Sequence edits to a minibinder against an ArCOG06342 family protein

The target was an ArCOG06342 family protein, possibly a single domain of it.

Target sequence: MSQATFDDDLFEDAASEMRADVEASLDEARGALPEADAVWDVDADNTLGVLNALRSALDVEDAEDHLVDAKKWYTMGERADAFEDADDLAEEIEAVEDLLDDVTEAHEEVSDLASTVPQLRSALEEFEADDETEETDEEEADAEADADAEEAEA

Starting binder sequence: SSEEEKEIKEKFLKIANAFSALLFYLIENGKLEKLSKKLLRKIFILIKKMRRIEKNGEKASEEEIRKLIKEMKEAIKELRDVLNN

Co-folded model of the target and the binder:
């Protein structure tokens, strides 16, 4: 076997292993994304509890780390012309990245609500303290909600 | 000897870590484009050799490890030359 042919065989073997690394990292990223039931079937006693549980389910740091790993191996292989199916791998990476972006955006929105809703509850309680003699029904609901924020709106 | 074998494996791991850190630094900073395709293919082969040594552990001969250390040092030099351009 010539030296050039031997080096080509070594590279092809190494490229196959690198492609497997891309796919393994993508599989781990997919596995670290939240399941649909985890974002839909949240079990909590009140609105704040729901928001906190949803925020936790949308935390995708592990998926991001795995995607970074997949992209590192993909970038090396694409640059080296190591992958015959480079376009297919790029599409797989993009699909995971797009979904991860959606989950990350949802995490930010839920995090914002987890801050905003308690502030709104406090503002409404203050307003009700001033209007106690004119409007009565909101005070009992908001007072209970303030005392048990995670159980409010049940 | 057993101590010489242990020292060579420690040197291998230290240099392999330095090589990997430099390579991933170039990737993360968008400088992979400065590497020739020829160098990248040599790096692919080098990574496969490094993984085989790590998997084989004590089965790898001192000669194989010393040869790979030399190859890693040469690759590090090439990567550093690219970084300095």

All structures and effects on binding described here were computed, and none was measured.

Trial 1. The starting design, the first incumbent, received R to L at position 41 and F to Y at position 44, both in its second helix. The variant ranked lower and had no reliable bound model. Binder R41 had lain against target F11 and hydrogen-bonded to the backbone of target A80, a bond that leucine's side chain cannot make. Binder F44 had occupied a nonpolar patch including target F11, M18 and M76, where an added hydroxyl may fit poorly. Either edit could have been responsible.

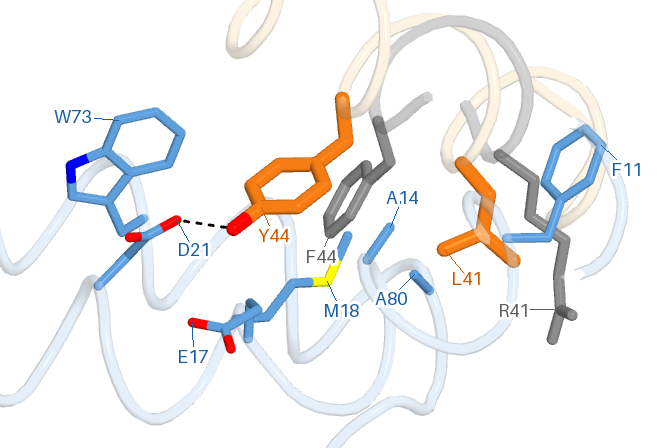
F to Y at position 44 and R to L at position 41 near target F11, M18 and A80, with old side chains gray, new ones orange and target residues blue. Here and below, any dashes link polar atoms that lie close in one sampled model; the discussion ignores those that don't recur across predictions.

Trial 2. Four edits were made in the second helix: F to W at position 44, I to M at 45, I to Y at 47 and R to Y at 51. The set was predicted to be very harmful, leaving the binder's placement uncertain. Binder I45 had touched target L10 and F11, I47 had touched target M18, and R51 had formed a salt bridge with target D21. Larger rings may have crowded the surface around M18, and tyrosine could not replace the charge of R51.

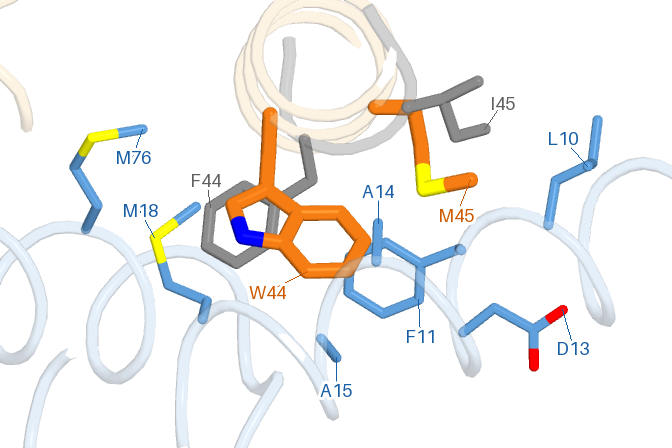
F to W at position 44 and I to M at position 45, laid onto the earlier design's pose beside target L10, F11 and M18.

Trial 3. The edit K to N at position 48, in the second helix, was predicted to be harmless but brought no gain, so the incumbent stayed. The shorter, neutral asparagine still reached target A14 and E17, but lost the lysine's contact with D13 and its salt bridge with E17. That charge pair therefore appeared dispensable.

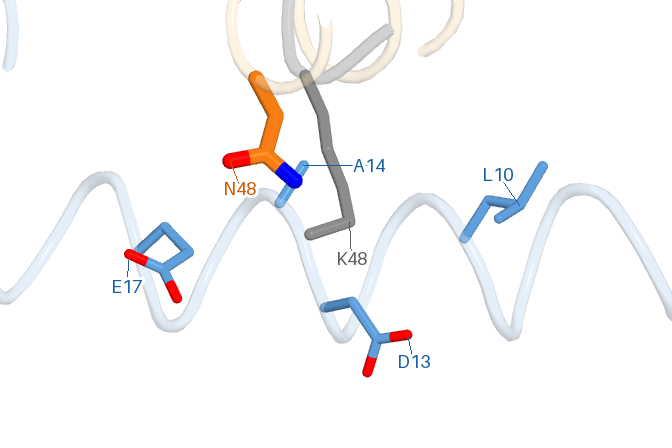
K to N at position 48, with target D13, A14 and E17.

Trial 4. With I to F at position 27, in the first helix, the design ranked about level with the incumbent and was not kept. Isoleucine had rested against target K72 and M76, whereas the ring met K71, K72 and T75. Binder F24 exchanged target W73 for V68, and binder E28 lost its salt bridge with K72, among other shifts. Gains and losses seemed to cancel.

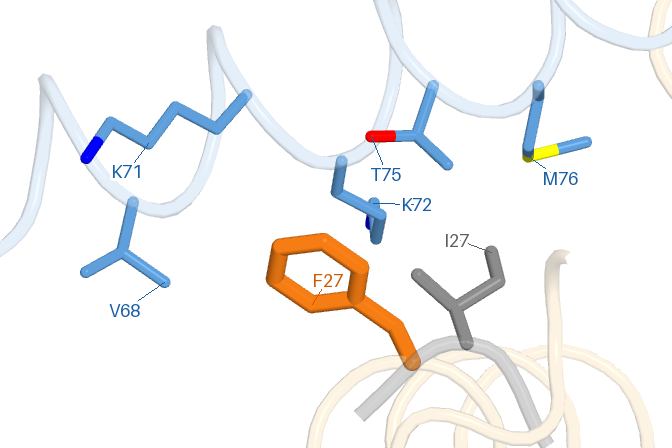
I to F at position 27, with target K71, K72, T75 and M76.

Trial 5. On changing R to D at position 41, the modelled interface deteriorated sharply, and no dependable complex emerged. This single edit showed the position to be sensitive. Aspartate is probably too short to cover target F11, cannot donate arginine's hydrogen bond to the backbone of A80, and would bring negative charge near target D7, D8 and D81.

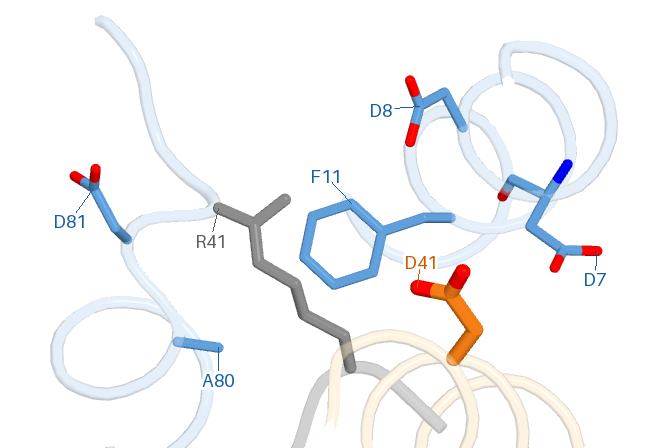
R to D at position 41, with target D7, D8, F11, A80 and D81.

Trial 6. This trial combined L to Y at position 40, R to L at 41, F to L at 44 and R to E at 51. The variant ranked far lower, with no trustworthy pose. Binder L40 had sat against target R79 and A80, where tyrosine may be too bulky. The arginine at 41 was again missing, and glutamate at 51 would be expected to repel the former partner, target D21. These effects could not be separated.

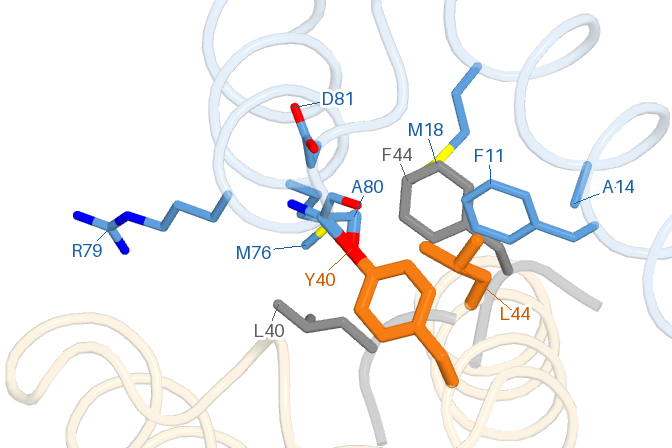
F to L at position 44 and L to Y at position 40, with target F11, M18, M76, R79 and A80.

Trial 7. E to R at position 33, in the loop between the first two helices, was paired with R to N at position 41. The pair was expected to hurt greatly, and the binder could not be placed with confidence. Binder E33 had made a backbone hydrogen bond to target R79, so arginine there might meet a like charge. Asparagine at 41, though uncharged, probably lacked the reach to span target F11 and A80.

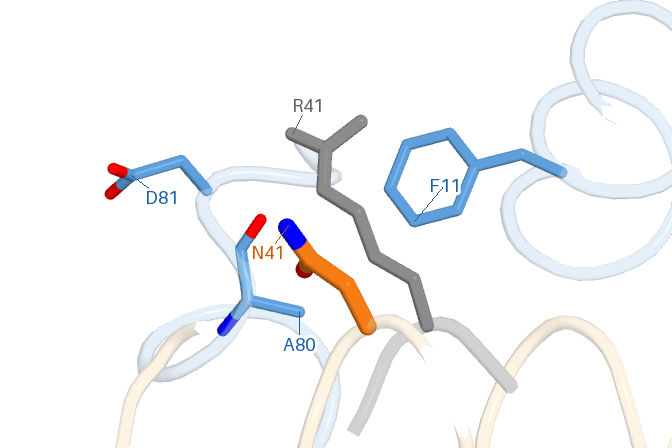
R to N at position 41, with target F11, A80 and D81.

Trial 8. E to R at position 33, now with F to L at position 44, left the ranking essentially unchanged, and the incumbent remained. Binder R33 only grazed target R79, and binder L32 lost contact with it. L44 retained target M18, M76 and A80 but gave up the rest of the ring's footprint, including F11. A smaller nonpolar residue thus seemed adequate at 44. Tolerance of R33 here also pointed to position 41 as the likelier cause of the loss in trial 7.

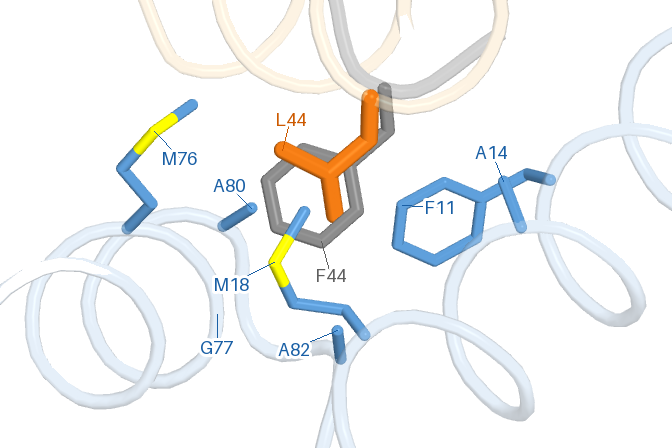
F to L at position 44, with target F11, M18, M76 and A80.

Trial 9. The edit F to D at position 24, in the first helix, was predicted to be helpful, and the variant became the incumbent. Phenylalanine had leaned on target K72 and W73. Aspartate instead formed a salt bridge with K72, while binder E28 lost its own bridge to that lysine. Position 24 may be the better place from which to pair with this charge, enough to outweigh the lost aromatic contact.

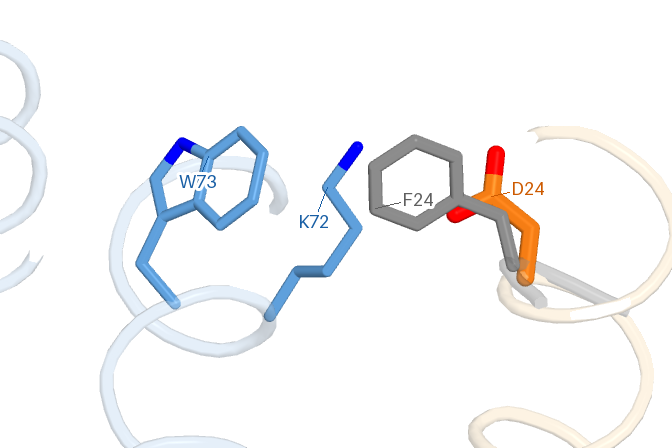
F to D at position 24, with target K72 and W73.

Trial 10. The incumbent, now carrying D24, received L to I at position 23, E to G at 33, L to R at 35 and F to L at 44. The modelled interface deteriorated severely, with no settled pose. Binder L23 had contacted target M76, and loop residues E33 and L35 had made backbone hydrogen bonds to target R79. Since L44 had been tolerated earlier, the other edits were more suspect. Glycine may have loosened the loop, and R35 may have been repelled by R79.

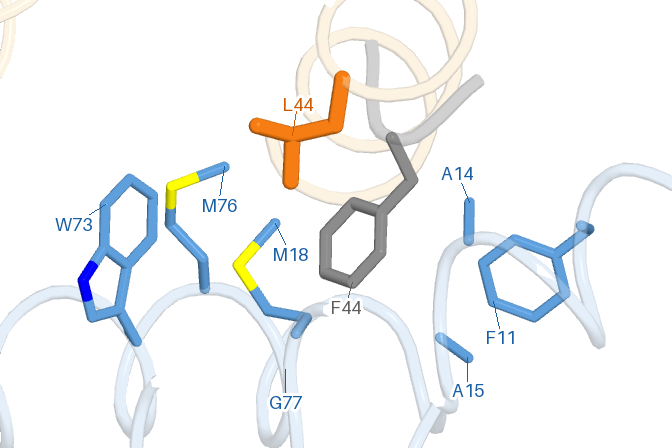
F to L at position 44, laid onto the earlier design's pose near target F11, M18 and M76.

Trial 11. The edits were L to R at position 23, D to Y at 24, I to R at 43 and F to Y at 44. Together they were predicted to be very harmful, and no credible complex was obtained. Tyrosine at 24 removed the acid that paired with target K72. Binder L23 and, marginally, second-helix I43 had touched target M76, so both arginines plausibly put charge beside a nonpolar surface.

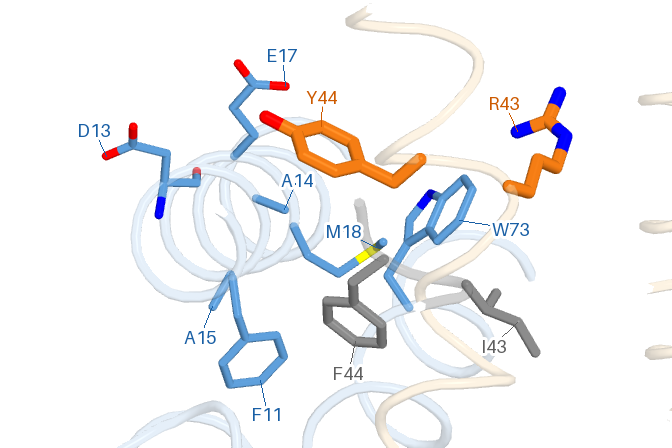
F to Y at position 44 and I to R at position 43, laid onto the earlier design's pose near target F11, M18 and W73.

Trial 12. A variant with I to E at position 43 and F to Y at position 44 ranked far below the incumbent and lacked a reliable pose. Binder I43 had made only a glancing contact with target M76, but a charge there could have disturbed the binder's own packing. Every variant with Y44 had lost, consistent with a hydroxyl being unwelcome in the nonpolar patch, although that edit was never tested alone.

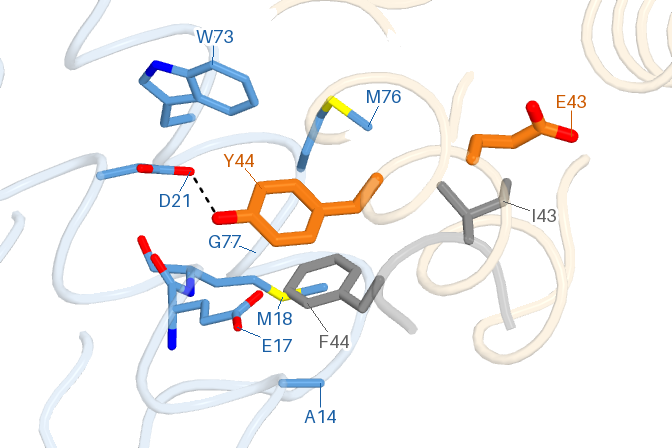
F to Y at position 44 and I to E at position 43, with target A14, M18, W73 and M76.

Trial 13. L to D at position 23, D to E at 24, I to H at 43 and F to L at 44 were introduced together. They were expected to hurt badly, and the bound arrangement became uncertain. E24 preserved the charge that had paired with target K72, and L44 had precedent. The likelier liabilities were D23 and H43, which replaced hydrocarbon side chains near target M76 with polar ones.

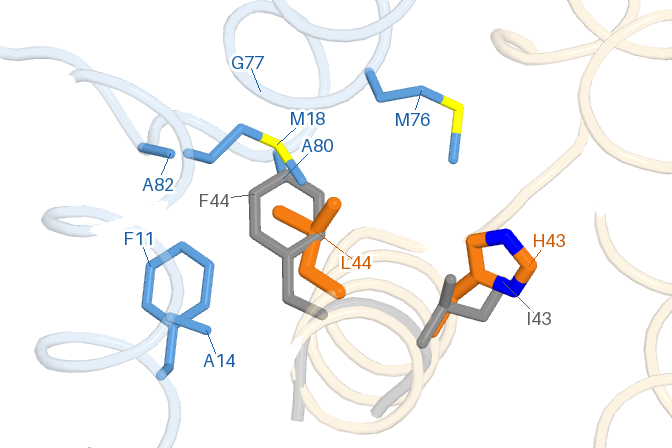
F to L at position 44 and I to H at position 43, with target F11, M18, M76 and A80.

Trial 14. With R to N at position 41 and F to K at position 44, the design ranked much lower and yielded no convincing complex. In the incumbent, binder R41 touched target F11 without the earlier hydrogen bond, and asparagine would offer less surface for that contact. Lysine at 44 would presumably bury a charge among target F11, M18 and M76. Either change might have sufficed.

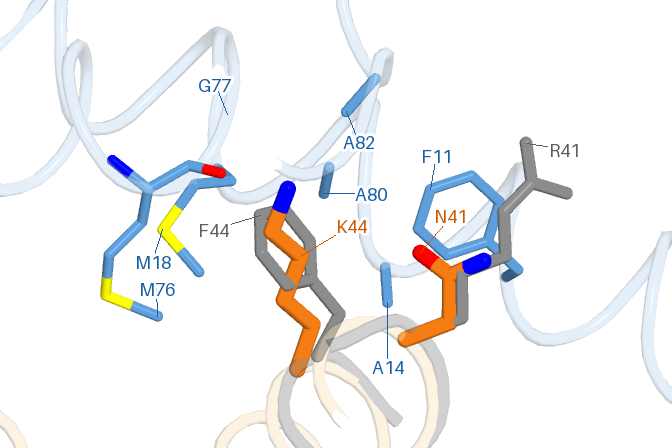
F to K at position 44 and R to N at position 41, laid onto the earlier design's pose near target F11, M18, M76 and A80.

Trial 15. After I to Y at position 27 and L to I at position 40, the modelled interface improved, and both edits joined D24 in the incumbent. Binder Y27 left target M76 and lay along V68, K71 and K72, a reasonable setting for a ring with a polar tip. I40 kept target R79 and A80 and added M76, perhaps making up for the contact given up at 27. Binder R41 also gained a salt bridge with target D8, while F44 lost target A14 and A80. Neither edit could be credited alone.

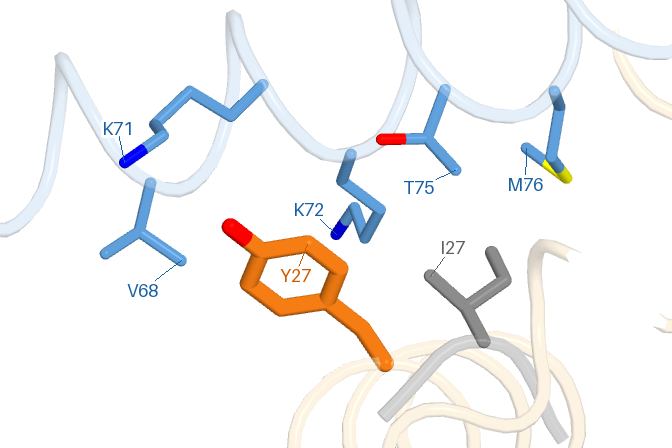
I to Y at position 27, with target V68, K71, K72 and M76.

Trial 16. The edit K to H at position 48 was predicted to make little difference and was not adopted. Histidine kept the lysine's contacts with target A14 and E17, replacing the salt bridge to E17 with a hydrogen bond. Binder F44 lost contact with target A15. As in trial 3, a full positive charge seemed unnecessary at 48.

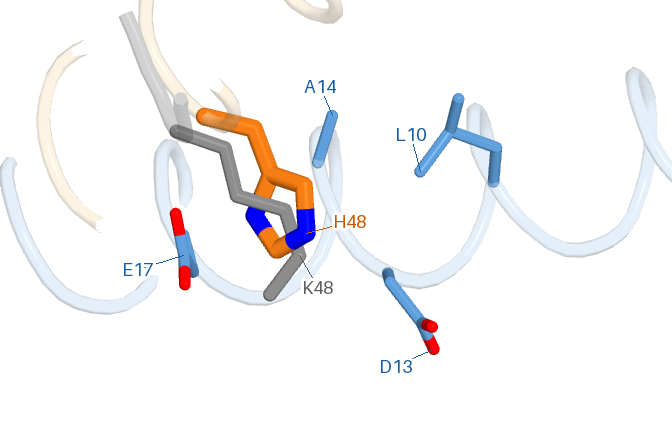
K to H at position 48, with target D13, A14 and E17.

Trial 17. The edits were E to R at position 10, L to I at 32, F to V at 44 and K to H at 48. The variant ranked higher, and all four were retained. Binder position 10, in the first helix, had no persistent target contact before or after. In the loop, L32 had met target K72 and M76, whereas I32 met T75, M76 and R79. V44 covered target F11, A14 and M18, giving up A15, M76 and G77, and H48 hydrogen-bonded to target E17. Binder R41 regained its bond to the backbone of target A80 but lost D8, and E33 lost its backbone bond to target R79. The smaller valine may have let the helix settle differently. H48 alone had been neutral, and the gain could not be assigned to any one edit.

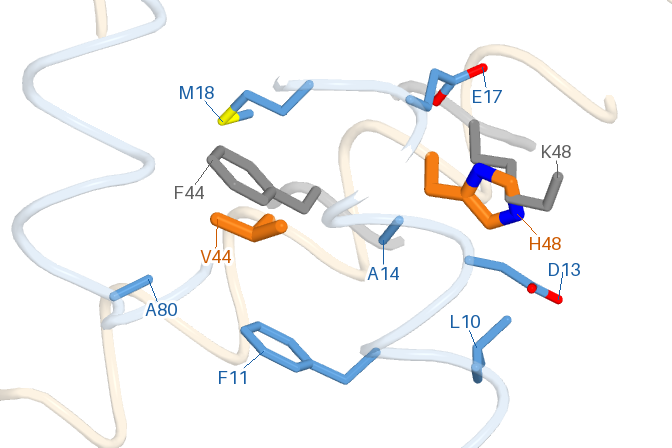
F to V at position 44 and K to H at position 48, with target F11, A14, E17 and M18.

The design from trial 17 was the best overall. It ranked far above the start and had a confidently predicted interface, carrying R10, D24, Y27, I32, I40, V44 and H48.

Final binder sequence: SSEEEKEIKRKFLKIANAFSALLDYLYENGKIEKLSKKLIRKIVILIHKMRRIEKNGEKASEEEIRKLIKEMKEAIKELRDVLNN

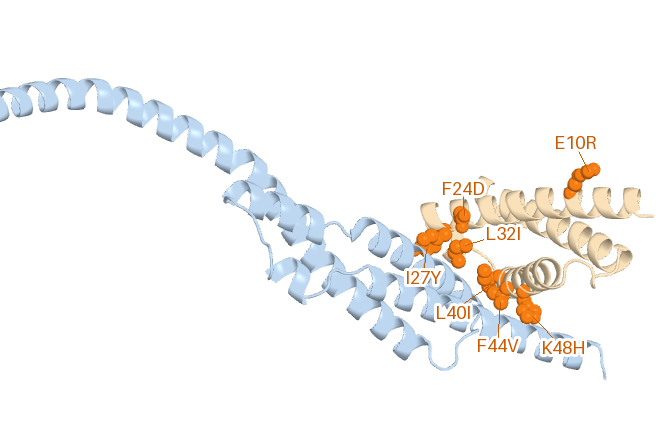
The final complex, with the target pale blue, the binder pale orange and side chains that differ from the start as orange spheres.

The predictions favored a nonpolar center with polar partners at its edges. Binder V44 and I45 covered the target surface formed by L10, F11, A14 and M18, while binder L23, I32 and I40 gathered around target M76. Position 44 accepted F, L or V, so hydrophobic character appeared to matter more than a large footprint. Arginine was favored at 41, where it could both lie against target F11 and bond to the backbone of A80; every variant that replaced it ranked lower.

At the edges, the clearest gain came from aspartate at binder position 24, facing target K72, with tyrosine at 27 fitting alongside target K71, K72 and T75. Position 48 accepted K, N or H opposite target E17. The final model also paired binder K37 with target D81 and binder R51 with target E17 and D21, and kept a backbone bond from binder L35 to target R79, although none of these was tested in isolation.

The predictions most directly disfavored an acid at binder position 41. On the weaker evidence of combined edits, they also argued against Y, W or K at 44, charged or polar residues at 23 and 43, and loss of the arginine at 51.